# Fitting a nanobody to an archaeal FeoA protein

The starting design is a 123-residue nanobody that sits against the strands and neighbouring loops of an archaeal FeoA family protein, using CDR2, CDR3 and part of its framework. Every structure and binding outcome here comes from computation, with nothing measured in a lab.

Target: MRRLHELKPGTKAIVLDVEGNTTLKRKLLGMGLTRGAEVRIVRNAPLKDPMEIEVRRYRLTLRKAEAEKVIVEVRE

Starting nanobody: EVQLVESGGGLVQPGGSLTLSCAASGFTVSTNLMAWYRQAPGKKRELVAYIARDGFKYYMDSVKGRFTISRDNAKNSVYLQMNSLRAEDTAVYYCAKVELIRSGSRLNLRLYWGQGTLVTVSS

Numbering runs sequentially along each chain, without an antibody scheme. In CDR2, Tyr50 and Tyr58 rest on target Leu16, while Arg53 and Asp54 form salt bridges with target Glu19 and Arg35, respectively. CDR3 lays Leu100 and Leu109 against target Ile71 and also reaches the target's N-terminus.

## CDR2 and the target's strands

Trial 1 makes Ala52Asp and Arg53Ser in CDR2. Ala52 grazes target Asp17 and Arg35, and Arg53 pairs with target Glu19. Predicted binding is far weaker, and the variant cannot be placed reliably. Adding an acid near target Asp17 while removing a favorable positive charge is a plausible cause.

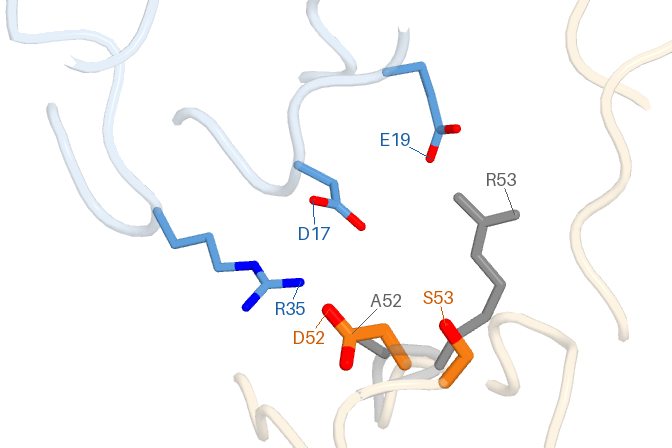
Ala52Asp and Arg53Ser overlaid on the parent's pose, with old side chains gray, new ones orange, and target Asp17, Glu19 and Arg35 blue. Throughout, dashed lines are the polar contacts of just the one model drawn; only those that persist from model to model count as bonds in the text.

Trial 2 combines Phe56Tyr in CDR2 with Leu100Phe in CDR3. Phe56 lies against target Arg35, and Leu100 against target Glu19 and Ile71. Predicted binding is essentially unchanged, so the start remains the parent, the design on which mutations are made. Both replacements keep the same partners, suggesting that these similar side chains fit but add little.

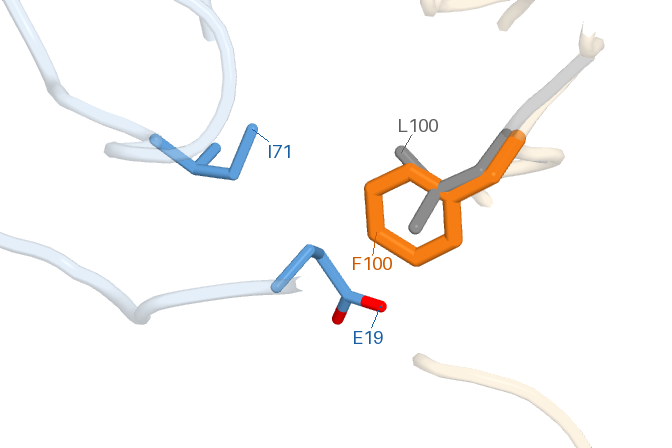
Leu100Phe beside target Glu19 and Ile71.

Trial 3 introduces Ala52Glu, at the edge of target Asp17 and Arg35, and Phe56Asp, replacing the ring on that arginine. The result is a large predicted loss. There is no dependable pose to inspect, but repulsion from target Asp17 and the missing ring could both contribute.

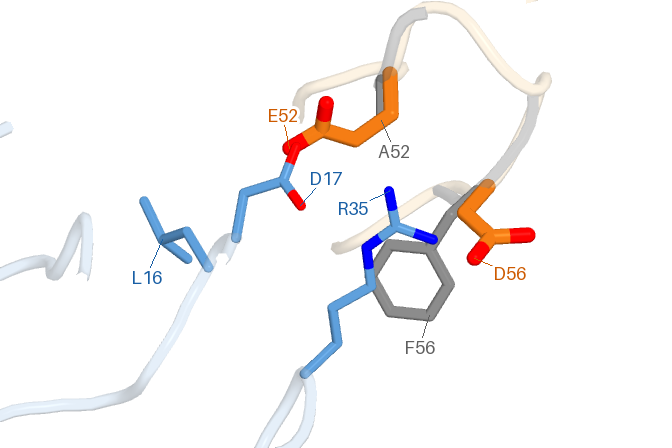
Phe56Asp and Ala52Glu overlaid on the parent's pose near target Leu16, Asp17 and Arg35.

## CDR3 at the target's N-terminus

Trial 4 makes Asn108Gly, removing a side chain that hydrogen bonds to target Arg3. Predicted binding is stronger, and this variant becomes the parent. Gly108 bonds to that arginine through its backbone, binder Leu107 trades its own backbone bond for packing on target Arg3 and Glu68, and binder Arg106 no longer sits near the like charge of target Arg3. Glycine's flexibility probably lets the loop settle more comfortably.

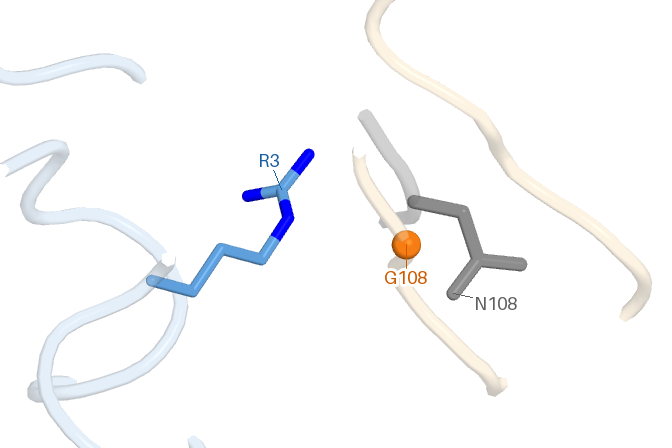
Asn108Gly next to target Arg3.

## Around target Leu16, Asp17 and Arg35

Trial 5 pairs Tyr50Met with Ala52Glu. Tyr50 contacts target Met1 and Leu16 and hydrogen bonds to the latter's backbone, while Ala52 skims target Asp17 and Arg35. The variant is far inferior by the score, with no trustworthy pose. Every variant with an acid at binder position 52 behaves this way, although each carries another mutation that could be responsible.

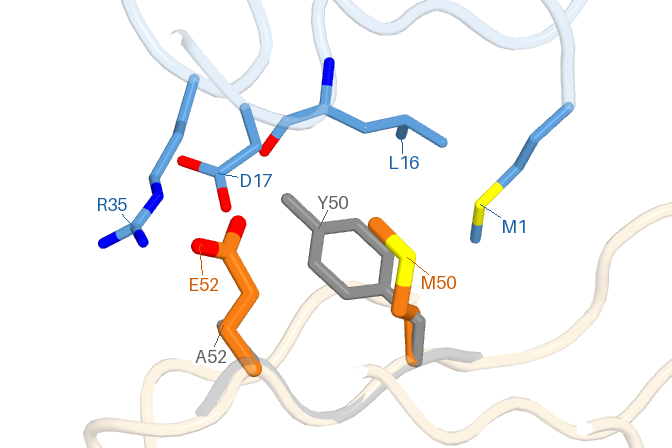
Tyr50Met and Ala52Glu overlaid on the parent's pose near target Met1, Leu16, Asp17 and Arg35.

Trial 6 makes Leu33Arg in CDR1 and Tyr58Phe in CDR2. In the parent, Leu33 touches target Met1 and Tyr58 touches target Leu16. The pair brings a predicted gain and is carried forward. Arg33 forms a salt bridge with target Asp17, and Phe58 covers target Ile14, Leu16 and Gly36. Either the charge pairing or the broader packing could account for the gain.

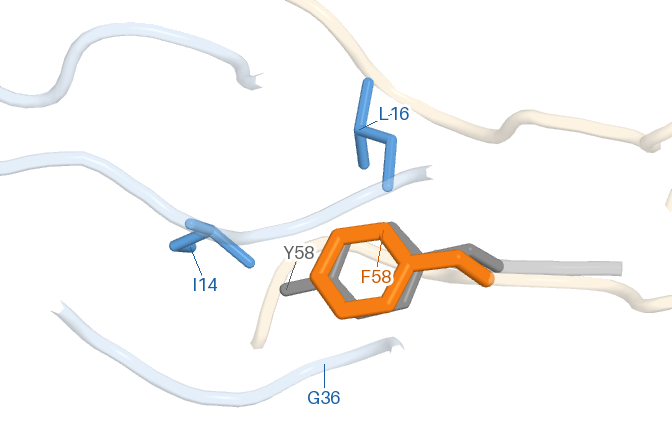
Tyr58Phe with target Ile14, Leu16 and Gly36.

Trial 7 applies Phe56Trp and Phe58Tyr. Phe56 rests on target Arg35, and Phe58 on target Ile14, Leu16 and Gly36. This variant is superior by the score and becomes the parent. Trp56 spans target Leu16, Arg35 and Gly36, while the restored Tyr58 keeps target Ile14 and Leu16. The larger indole plausibly fills this patch more completely, though its effect is not isolated.

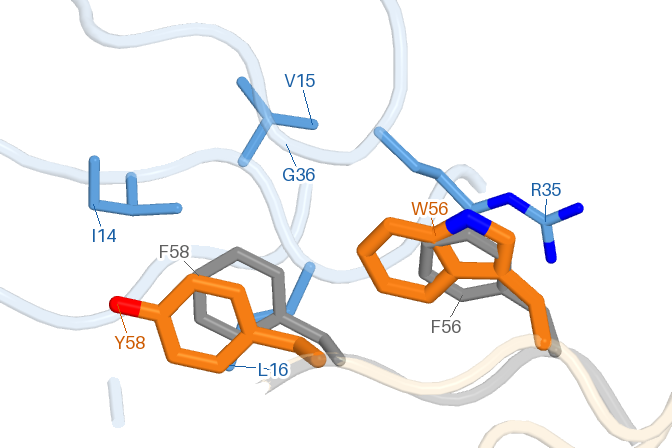
Phe56Trp and Phe58Tyr against target Ile14, Leu16, Arg35 and Gly36.

Trial 8 makes Trp56Phe, over target Leu16, Arg35 and Gly36, and Leu100Asp, over target Glu19 and Ile71. Predicted binding is weaker. Phe56 reaches only target Arg35, Asp100 pairs with target Arg3, and binder Arg33 shifts from target Asp17 to Glu19, nearing the like charge of target Arg3. The new salt bridges apparently do not repay the lost contacts.

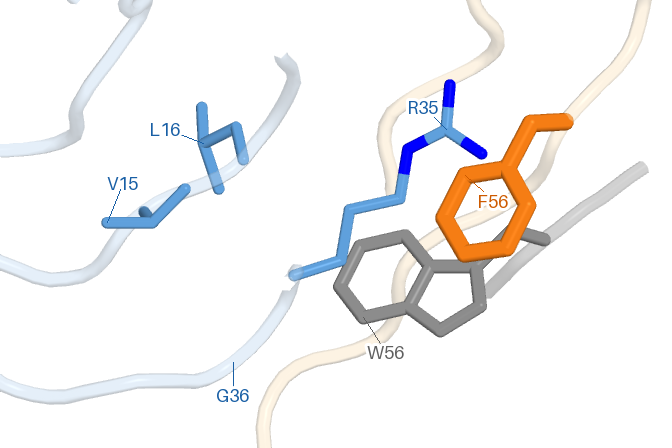
Trp56Phe beside target Val15, Leu16, Arg35 and Gly36.

Trial 9 combines Trp56Ser with Gly108Leu. Trp56 covers the same patch around target Arg35, and the Gly108 backbone bonds to target Arg3. Together they are predicted to be very harmful. Each new residue only brushes its arginine, binder Asp54 loses its salt bridge, and binder Leu107 leaves target Arg3. A missing ring and a less flexible loop may each unsettle their neighbours.

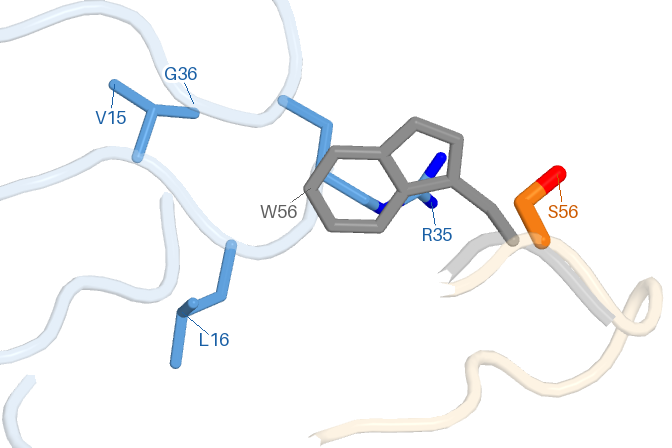
Trp56Ser near target Leu16, Arg35 and Gly36.

Trial 10 introduces Asp54Glu and Tyr58Leu. Asp54 pairs with target Arg35, and Tyr58 lies on target Ile14 and Leu16. A predicted loss follows. Glu54 keeps the salt bridge but carries its negative charge close to target Asp17, Leu58 makes only faint contact, and binder Trp56 slips off target Leu16 and Gly36. Both acid length and ring shape may matter here.

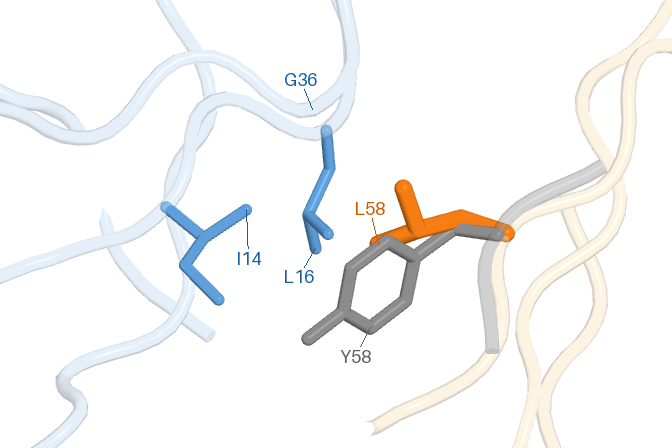
Tyr58Leu with target Ile14, Leu16 and Gly36.

Trial 11 makes Tyr50Asn alone. In this parent, Tyr50 sits on target Met1 and Leu16 and hydrogen bonds to target Asp17. Predicted binding is much weaker. Asn50 retains only target Met1, and framework residues Tyr37 and Leu47 lose target Glu73 and Leu16, respectively. Asparagine seems too short to replace a ring that provides both nonpolar surface and a distant hydroxyl.

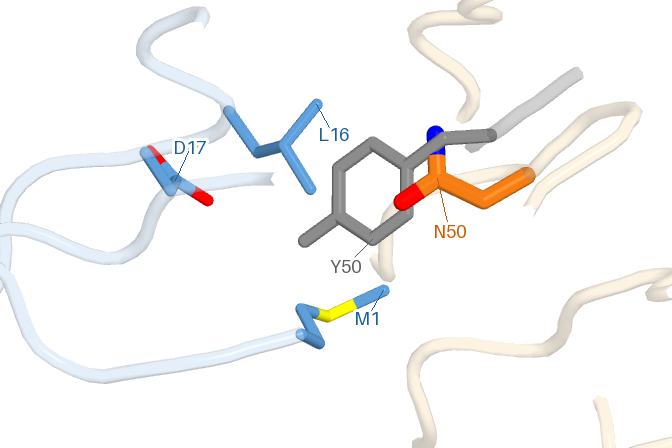
Tyr50Asn among target Met1, Leu16 and Asp17.

## The CDR3 leucines and the charged contacts of CDR1 and CDR2

Trial 12 pairs Asp54Ser with Leu107Tyr. Asp54 bridges to target Arg35, and Leu107 nestles against target Arg3, Glu68 and Lys69. The predicted loss is large. Ser54 hardly reaches its former partner, whereas Tyr107 stays on target Glu68 and Lys69 and makes a backbone bond to target Arg3. The missing salt bridge is a likely contributor, though some framework contacts also disappear.

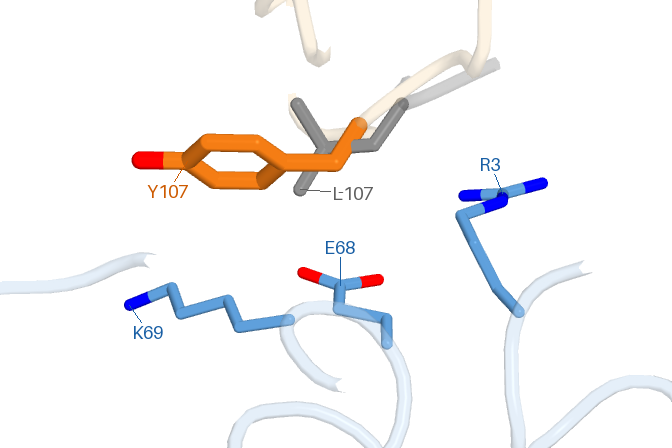
Leu107Tyr beside target Arg3, Glu68 and Lys69.

Trial 13 makes Arg33Gln and Leu111Ile. Arg33 pairs with target Asp17, while Leu111 just grazes target Met1. By the score, the variant is inferior. Gln33 offers that aspartate a neutral hydrogen bond, and Ile111 remains peripheral. This points toward the value of a charge at binder position 33, without proving it.

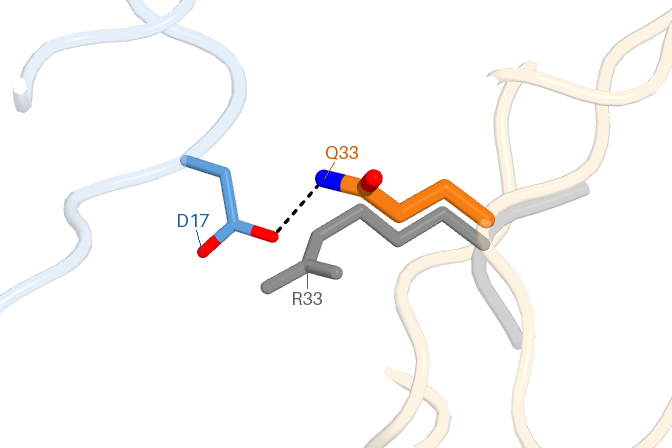
Arg33Gln facing target Asp17.

Trial 14 makes Leu109Phe, changing a residue that contacts target Met1 and Ile71. The mutation is predicted to be strongly harmful. Phe109 keeps both partners and adds target Arg2 and Arg3, but binder Tyr37 loses target Glu73 and binder Tyr50 loses target Leu16. The bulkier ring may gain local contact by displacing other parts of the interface.

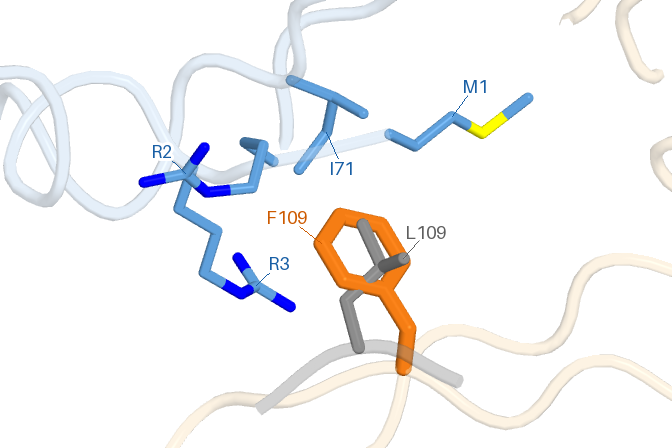
Leu109Phe among target Met1, Arg2, Arg3 and Ile71.

Trial 15 combines Arg33Lys, at the salt bridge to target Asp17, with Trp56Phe, over target Leu16, Arg35 and Gly36. Predicted binding weakens. Lys33 pairs with target Asp17 and Glu19 and touches target Ile71, which binder Leu100 no longer does. Phe56 keeps only target Arg35. Since the charge pairing survives, reduced packing is the likelier explanation.

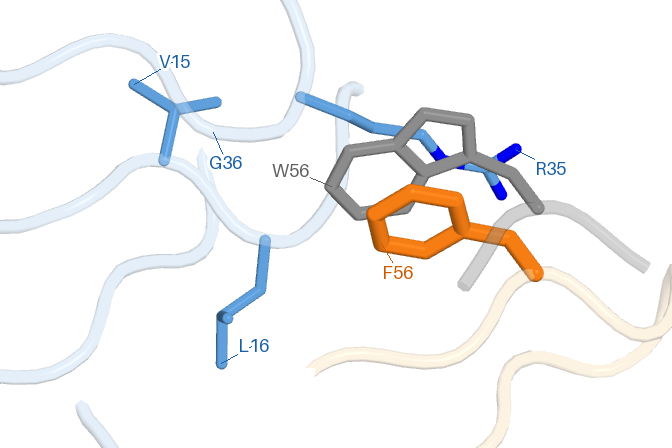
Trp56Phe with target Leu16, Arg35 and Gly36.

Trial 16 changes only the salt bridge partner of target Arg35, through Asp54Ile. Predicted binding is far weaker. Ile54 finds no stable contact, and binder Trp56 loses target Leu16 and Gly36. The aspartate appears both to complement the arginine's charge and to help position the nearby indole.

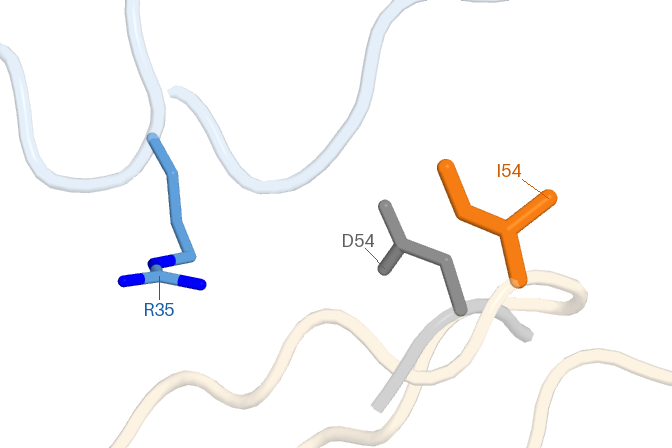
Asp54Ile near target Arg35.

## Along the CDR3 loop

Trial 17 makes Gly108Asn, restoring the starting residue where the backbone now bonds to target Arg3. This gives a predicted loss. Asn108 hydrogen bonds to the arginine, but binder Leu107 again swaps its packing there for a backbone bond, and binder Tyr37 leaves target Glu73. As in trial 4, glycine seems to allow a better loop shape.

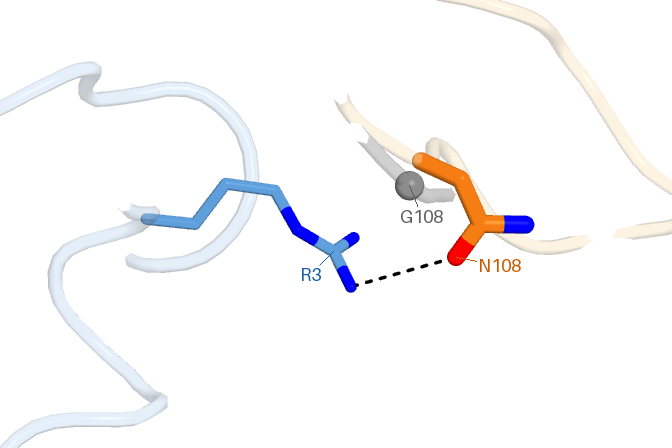
Gly108Asn next to target Arg3.

Trial 18 pairs Trp56Phe with Leu111Thr. Trp56 covers target Leu16, Arg35 and Gly36, and Leu111 lightly touches target Met1. The variant is inferior by the score. Phe56 again holds only target Arg35, and Thr111 has no lasting contact. Because Leu111 touches so little, the smaller ring is the main suspect, though an effect on CDR3 shape is possible.

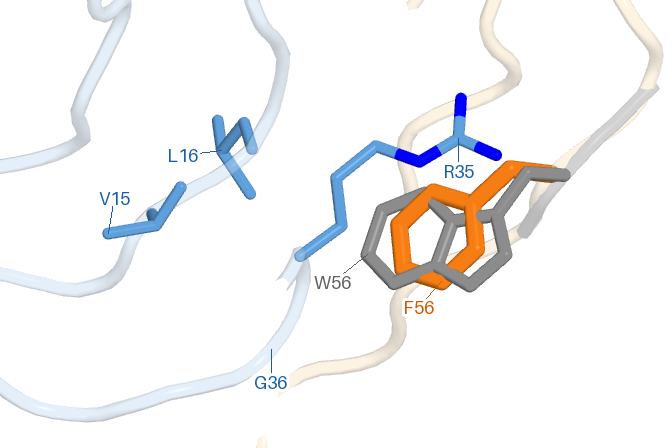
Trp56Phe alongside target Val15, Leu16, Arg35 and Gly36.

Trial 19 makes Leu100Trp and Ile101Glu. Leu100 rests on target Glu19 and Ile71, and Ile101 brushes target Arg3. The outcome is a large predicted loss. Trp100 additionally reaches target Arg3, Glu68 and Lys69, Glu101 makes no consistent contact, and binder Tyr37 and Leu47 lose target Glu73 and Leu16, respectively. Extra bulk may shift the nanobody, but the added charge could also contribute.

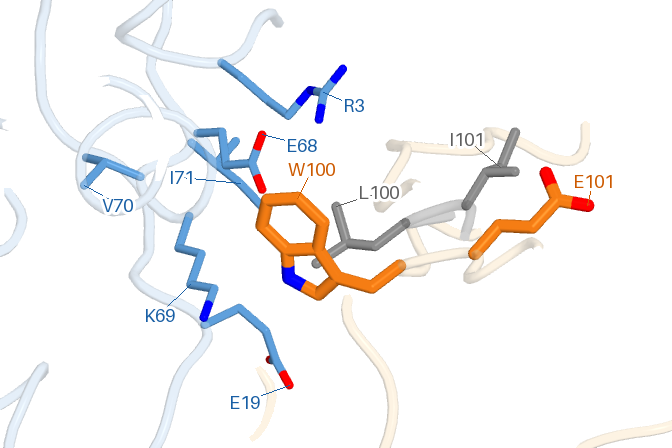
Leu100Trp and Ile101Glu near target Arg3, Glu19, Glu68, Lys69 and Ile71.

## The whole interface

The best design overall is the variant from trial 7, which differs from the start by Leu33Arg, Phe56Trp and Asn108Gly. Its predicted binding is far stronger than the start's, and its interface is modelled with confidence.

Final nanobody: EVQLVESGGGLVQPGGSLTLSCAASGFTVSTNRMAWYRQAPGKKRELVAYIARDGWKYYMDSVKGRFTISRDNAKNSVYLQMNSLRAEDTAVYYCAKVELIRSGSRLGLRLYWGQGTLVTVSS

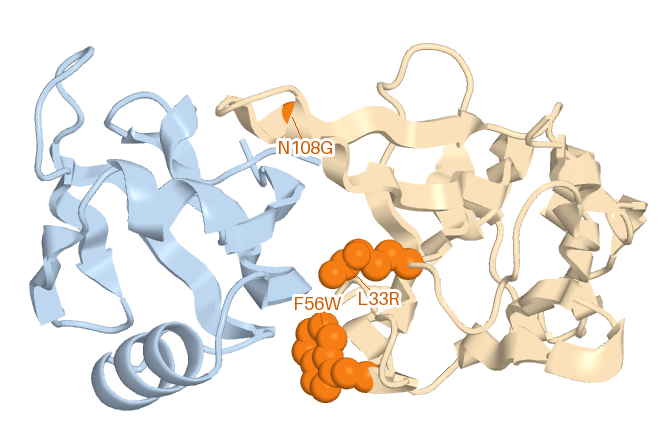
The final complex, with the target pale blue, the binder pale orange, and side chains that differ from the start as orange spheres.

The predictions favor aromatic side chains around target Leu16: tyrosine at binder position 50, tryptophan at 56, and tyrosine or possibly phenylalanine at 58. Beside them, they favor matched charges, with binder Asp54 facing target Arg35 and binder Arg33 facing target Asp17. In CDR3, they favor glycine at 108 beside target Arg3, with leucines at 100, 107 and 109 covering the surface from the target's N-terminus to its Lys69 and Ile71. The evidence is clearest for binder positions 50, 54, 108 and 109, each of which is mutated alone.

The changes predicted to be worth avoiding are removing the acid at binder position 54, shrinking the CDR2 aromatics, replacing Gly108 and enlarging Leu109. Paired mutations also caution against an acid at 52 and against aspartate or tryptophan at 100, where phenylalanine appears harmless. In these models, a larger side chain is useful only if the rest of the nanobody stays seated.